# Mutating a minibinder against CynR

The target is the transcriptional regulator CynR from Pseudomonadota.

Target sequence: MLLRHIRYFLAVAEQRSFTRAADALHVSQPTLSQQVRQLEETLGVQLFDRSGRAVQLTEFGEVYARHARAALHELDTGQRALHDVADLGSGSLRLAMMPTFAAYLSGSLIDAFHAEYPNVALTIDAMPQERIEALLADDRLDAGFAFVPSRAPDIDALPLWDEPLALVTGRTHRLARRRRALTPAQLGG

Starting minibinder: SDLEIKVEVERNENGRIKTITITFTDEDGDTSVVVLRNRRVVSASRRDGRSRRDMVVYFLVKRLES

Predicted starting complex, target first:
Amino acid sequence: MLLRHIRYFLAVAEQRSFTRAADALHVSQPTLSQQVRQLEETLGVQLFDRSGRAVQLTEFGEVYARHARAALHELDTGQRALHDVADLGSGSLRLAMMPTFAAYLSGSLIDAFHAEYPNVALTIDAMPQERIEALLADDRLDAGFAFVPSRAPDIDALPLWDEPLALVTGRTHRLARRRRALTPAQLGG
Amino acid sequence: SDLEIKVEVERNENGRIKTITITFTDEDGDTSVVVLRNRRVVSASRRDGRSRRDMVVYFLVKRLES
Repeated sequence: MLLRHIRYFLAVAEQRSFTRAADALHVSQPTLSQQVRQLEETLGVQLFDRSGRAVQLTEFGEVYARHARAALHELDTGQRALHDVADLGSGSLRLAMMPTFAAYLSGSLIDAFHAEYPNVALTIDAMPQERIEALLADDRLDAGFAFVPSRAPDIDALPLWDEPLALVTGRTHRLARRRRALTPAQLGG
Repeated sequence: SDLEIKVEVERNENGRIKTITITFTDEDGDTSVVVLRNRRVVSASRRDGRSRRDMVVYFLVKRLES
């Protein structure tokens, strides 16, 4: 039984059509149908009810789909973990920060990192915090720097250090010490 | 302004990078440390707060499931 059989099965389950799933997978419908039948034969059950106009999962199909999705998720997690174990000298580290302090922090971070990892693809992008949070959630960034705690459900905000408000706003530190403190949300950009 | 950044590397026995530790030291000598293993934060320490007028810098990461 090949992982391809499981991926094809889940594609048909999502599309509720062998033809649409085949198009999405860029394979022929006869090939897709054969691979799904091989999976059913290996499992000794039918996963699809093909008797109606629409393709539907059987009760066996519903149970298997739940476990198959979880299994593929774990394999993807394992594959990503292998990339994380890979030599950082040959990999990449994808960082983002808000524009208001990017020029200061990015330069210092690049210099410190380049001293240890001259051949690592360090990427630092400047963007608003909402964008940083979205890209972190999609595994398109490894980490970000911001001035506001995240309220996003999938994001942790770990406080690190205090930065003078003048550096953040481009004003002197003394101007930033007014009695009415700015909230981090008011400094978002 | 006067933030010092130091990167430290732990390598496994095959010479591949296992852990990156980034230490941020402010002008008062207070430190904050982030440990990256497998491109994920495995630990971070927060320094004591100094002034309510300074902005807290946050390290944002995808939440670990454990």

Every structure and binding outcome here is computed, not measured.

## Trial 1

There is reason to expect that V9->I, V41->L, M55->R and E65->R together strengthen binding. In the binder's first strand, I9 still packs against target Y117 and adds a backbone hydrogen bond to it. L41 keeps target L158, R55 keeps its backbone pairing with target E163, and R65 makes no stable contact. No single mutation can be credited, and the variant becomes the current lead.

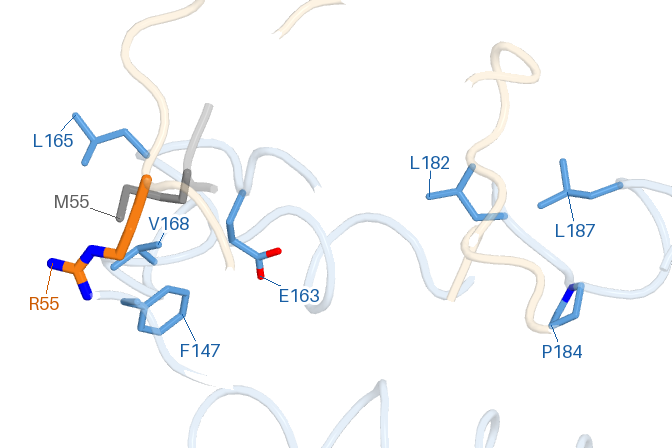
M55->R near target F147, E163, L165 and V168, with the old side chain gray, the new one orange and the target blue. Throughout, dashed lines are the polar contacts of just the one model drawn; the discussion ignores those that don't recur across predictions.

## Trial 2

When L3->K, I5->L, F24->Y and L60->M enter the current lead, predicted binding declines sharply. No reliable complex emerges. In the lead, binder L3 and F24 rest against target W161, I5 against a helix, and L60 against G144 and A146. Adding charge and a hydroxyl beside W161 may disturb hydrophobic packing.

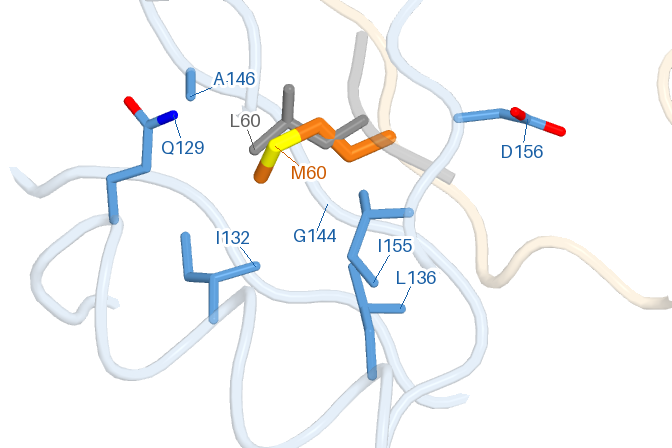
L60->M near target Q129, I132, G144 and A146.

## Trial 3

It seems that I5->L, I9->F and S51->T are highly unfavorable to predicted binding. The model cannot place the binder with confidence. Binder I5 normally fits against target S108, L109 and A112, and I9 against Y117, while S51 is peripheral. Reshaping these strand side chains may spoil their fit to the helical surface.

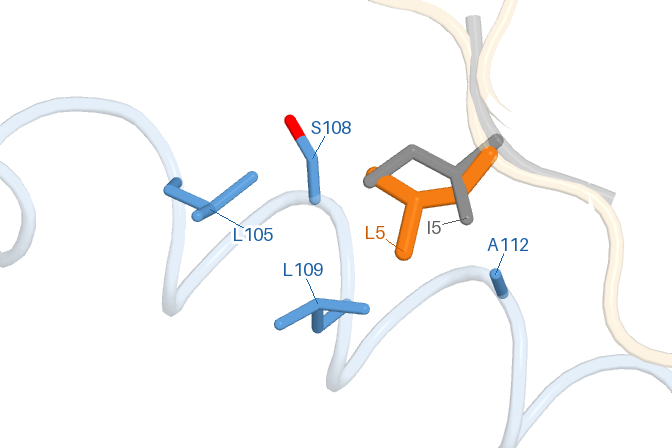
I5->L, laid onto the earlier pose, near target L105, S108, L109 and A112.

## Trial 4

Predicted binding after I5->Q and L41->I: greatly reduced, tentatively. Again there is no dependable pose. Glutamine would bring a polar amide beside target L109, and isoleucine would reshape the contact with target L158. Every replacement of binder I5 so far fares badly, though always alongside other mutations.

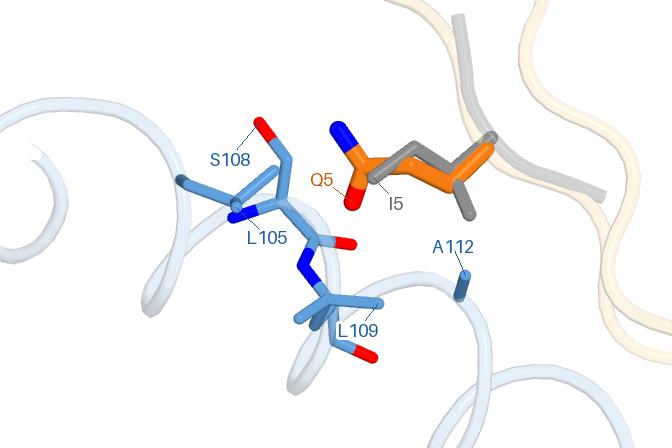
I5->Q, laid onto the earlier pose, near target L105, S108, L109 and A112.

## Trial 5

If L3->I and V61->A are introduced, the computed verdict for binding is improvement. Binder I3 retains target W161. In the binder's last strand, A61 gives up packing on target A143 but keeps its backbone pairing with D156. The contacts do not explain the gain. Both mutations join the current lead.

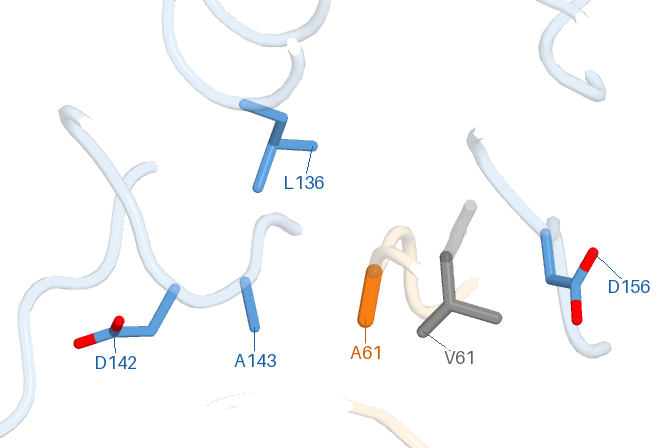
V61->A near target L136, D142, A143 and D156.

## Trial 6

There is reason to expect that R46->L and V56->P make binding stronger. Binder loop residue 46 trades a salt bridge with target D162 for hydrophobic packing on L158, keeping P159. Neighboring binder R47 takes over the bridge, so the loop may now satisfy both surfaces. P56 only grazes the target, where valine packed on P159. Both mutations are carried forward.

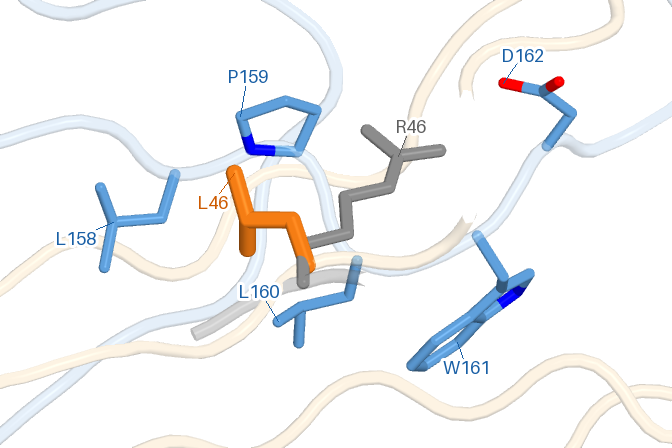
R46->L near target L158, P159, W161 and D162.

## Trial 7

When L46->M, F59->S and A61->F enter the current lead, modelled binding declines steeply. No trustworthy pose remains. Binder F59 covers target A143, F145 and L160, a hydrophobic patch that serine is probably too small and polar to fill. F61 may crowd the paired strands, and M46 alters the side chain facing target L158.

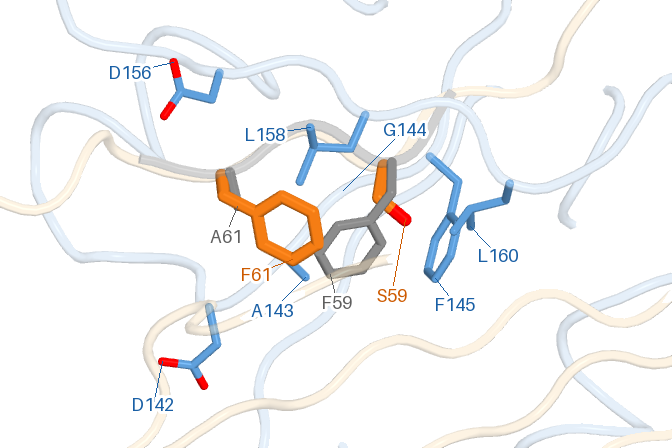
F59->S and A61->F near target A143, F145, D156 and L160.

## Trial 8

It seems that I3->L, L41->A, R55->I and P56->T are strongly unfavorable to predicted binding. Binder A41 hardly reaches target D156 and L158, while L3 and I55 keep their predecessors' partners. T56 gains a hydrogen bond to target D162, but binder R47 loses its salt bridge there. The lost bridge and thinner packing may outweigh the new bond.

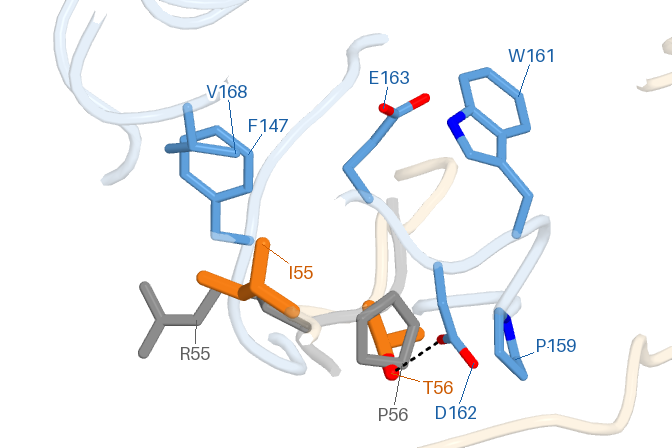
R55->I and P56->T near target F147, P159, D162 and E163.

## Trial 9

Predicted binding after E8->D, D26->Y and R55->Q: unchanged, tentatively. Binder Y26 packs on target W161, and Y26 and Q55 hydrogen-bond to the target backbone at L160 and F147, respectively. However, binder D8 sits near the like-charged target E116, and binder R47 loses its salt bridge. Gains and losses may cancel, and the current lead stays.

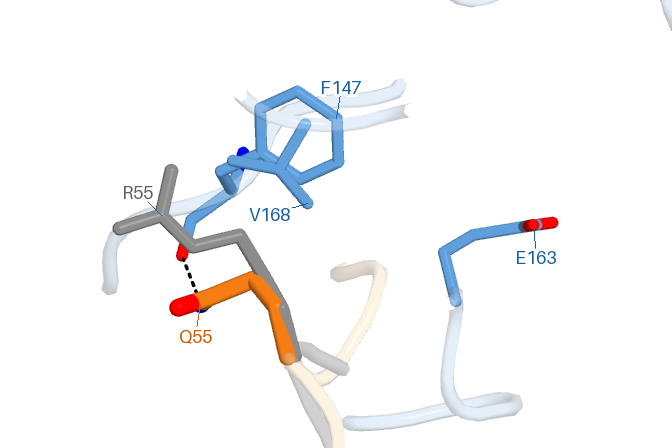
R55->Q near target F147, E163 and V168.

## Trial 10

If D2->Y, F24->L, L60->V and R65->Y are introduced, the computed verdict is severe impairment of binding. Binder L24 keeps target W161 but loses F145 and L160. V60 retains its backbone pairing with target G144 but exchanges Q129 and A146 for L136. Neither tyrosine makes a stable contact, so the smaller interface side chains are the likelier cause.

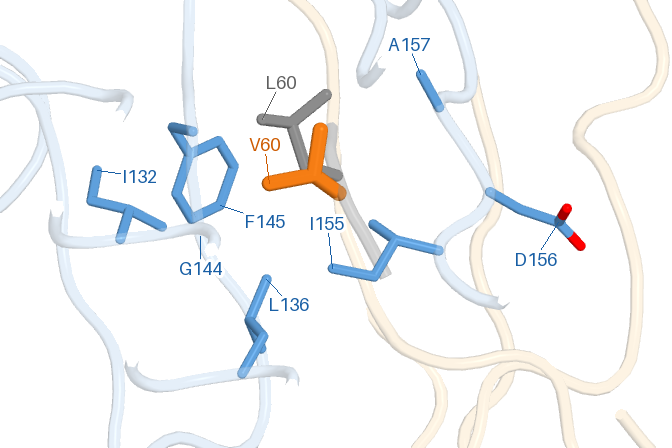
L60->V near target I132, L136, G144 and A157.

## Trial 11

There is reason to expect that E8->A, F24->P and V57->A make binding much weaker. The complex cannot be modelled confidently. Binder E8 is marginal, but V57 nestles among target F101, F145, F147 and W161, where alanine would probably leave a cavity. Proline at binder position 24 removes an aromatic ring and may break the strand.

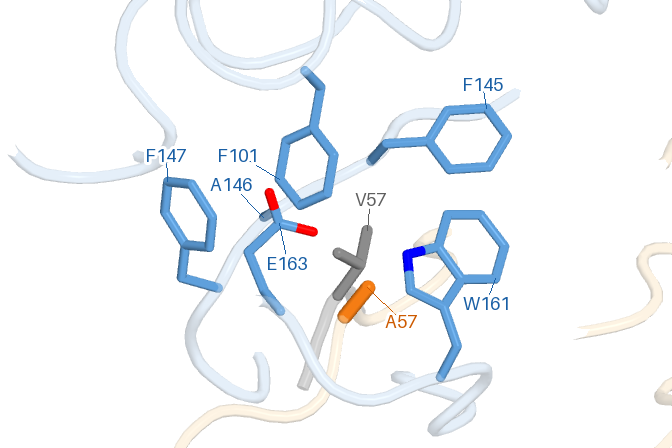
V57->A near target F101, F145, F147 and W161.

## Trial 12

When S1->E and R39->K enter the current lead, predicted binding declines. Binder K39 preserves arginine's hydrogen bonds to target S92 and its salt bridge with D142. E1 loses serine's hydrogen bond to target E163 and brings a negative charge toward that acid. This makes E1 the more visible suspect, though neither mutation is tested alone.

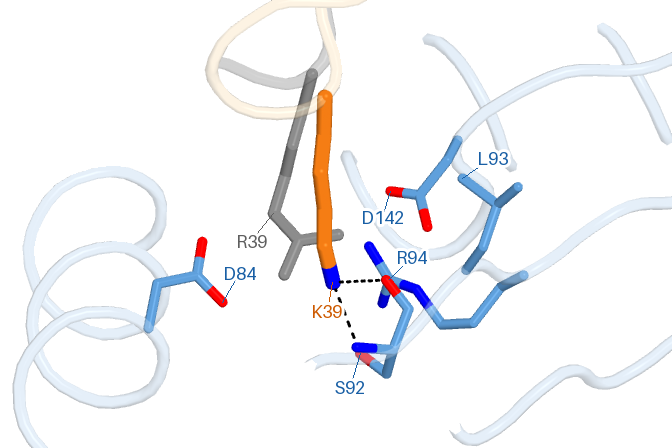
R39->K near target S92, R94 and D142.

## Trial 13

It seems that R11->Y and R65->E are inconsequential for predicted binding. Binder Y11 packs against target Y117, where arginine had no lasting contact, and position 65 remains unengaged. The added aromatic contact brings no net gain in this pairing, so the current lead stands.

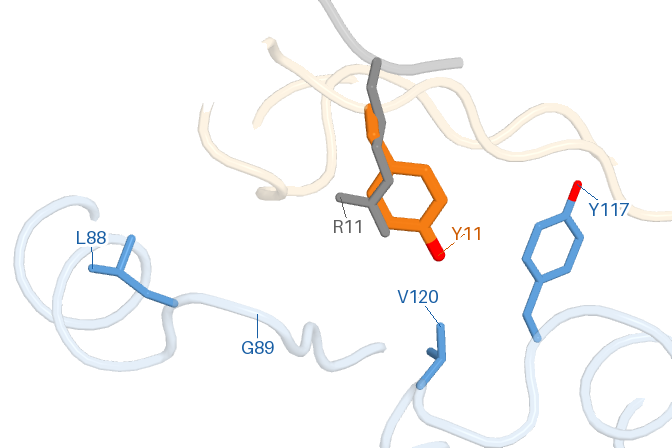
R11->Y near target L88, Y117 and V120.

## Trial 14

Predicted binding after R11->F, D54->G and R63->P: improved, tentatively. Binder F11 packs on target Y117. G54 removes a negative charge beside target D162, and binder R53 gains a backbone hydrogen bond to that residue. P63 still touches target D156 but forfeits the salt bridge. Since Y11 made a similar contact without net benefit, relief of charge repulsion is a plausible explanation. The variant becomes the current lead.

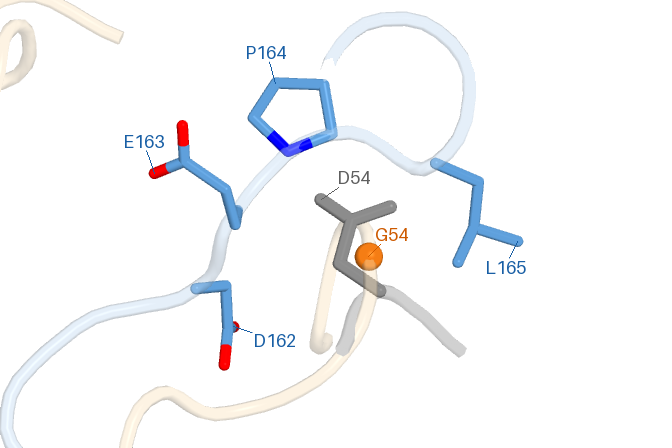
D54->G near target D162, E163, P164 and L165.

## Trial 15

If L41->D and R55->F are introduced, the computed verdict is major impairment of binding. Binder D41 loses target L158, and a carboxylate poorly suits that hydrophobic surface. F55 keeps target F147 and the backbone pairing with E163 but shifts from L165 to V168. Binder R53 also loses its bond to target D162. Either mutation could be responsible.

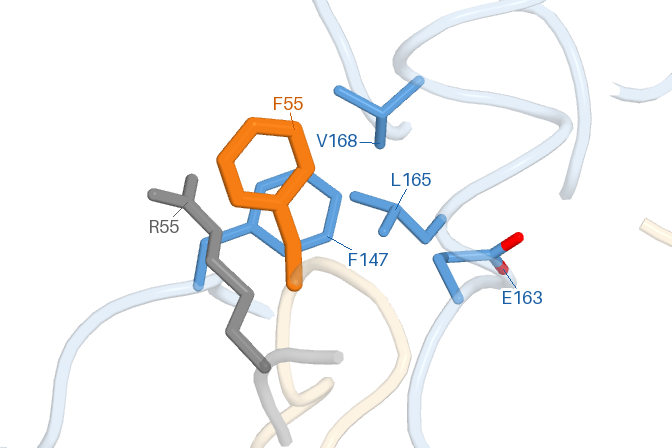
R55->F near target F147, E163, L165 and V168.

## What CynR wants from a binder

The best design comes from trial 14, with a confidently modelled interface and far better predicted binding than the start. It carries L3->I, V9->I, R11->F, V41->L, R46->L, D54->G, M55->R, V56->P, V61->A, R63->P and E65->R.

Final sequence: SDIEIKVEIEFNENGRIKTITITFTDEDGDTSVVVLRNRRLVSASLRDGRSRRGRPVYFLAKPLRS

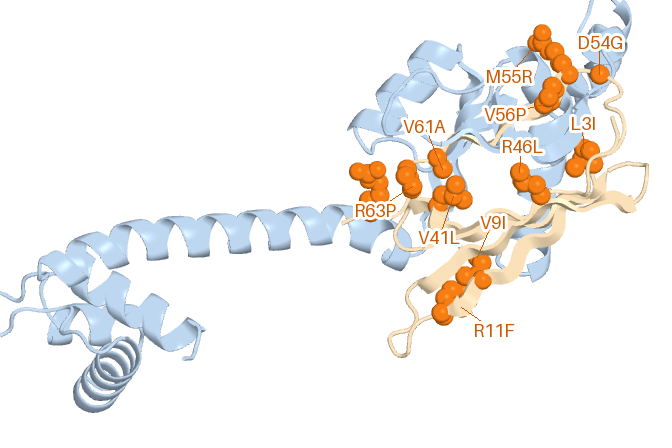
The final complex, with the target pale blue, the binder pale orange and side chains that differ from the start as orange spheres.

The predictions favor a binder strand, residues 55 to 61, that pairs its backbone with the target strands around G144 to A146 and D156 to E163. Its hydrophobic side chains V57, Y58, F59 and L60 carry much of the packing, with binder F24 covering target F145, L160 and W161. Binder I5, V7 and I9 supply branched aliphatic groups to the target helix around L109 and F113 and to Y117, while binder L41 and L46 cover target L158.

At the edges, the favored design sets binder R39, R47 and K62 against target D142, D162 and D139, and has arginine at 55 and small residues at 54 and 61.

The predictions argue against replacing binder I5 or F24, shrinking 57, 59 or 60, putting alanine or aspartate at 41, and placing acids near target D162 and E163. Because mutations always come in groups, each of these preferences is an inference.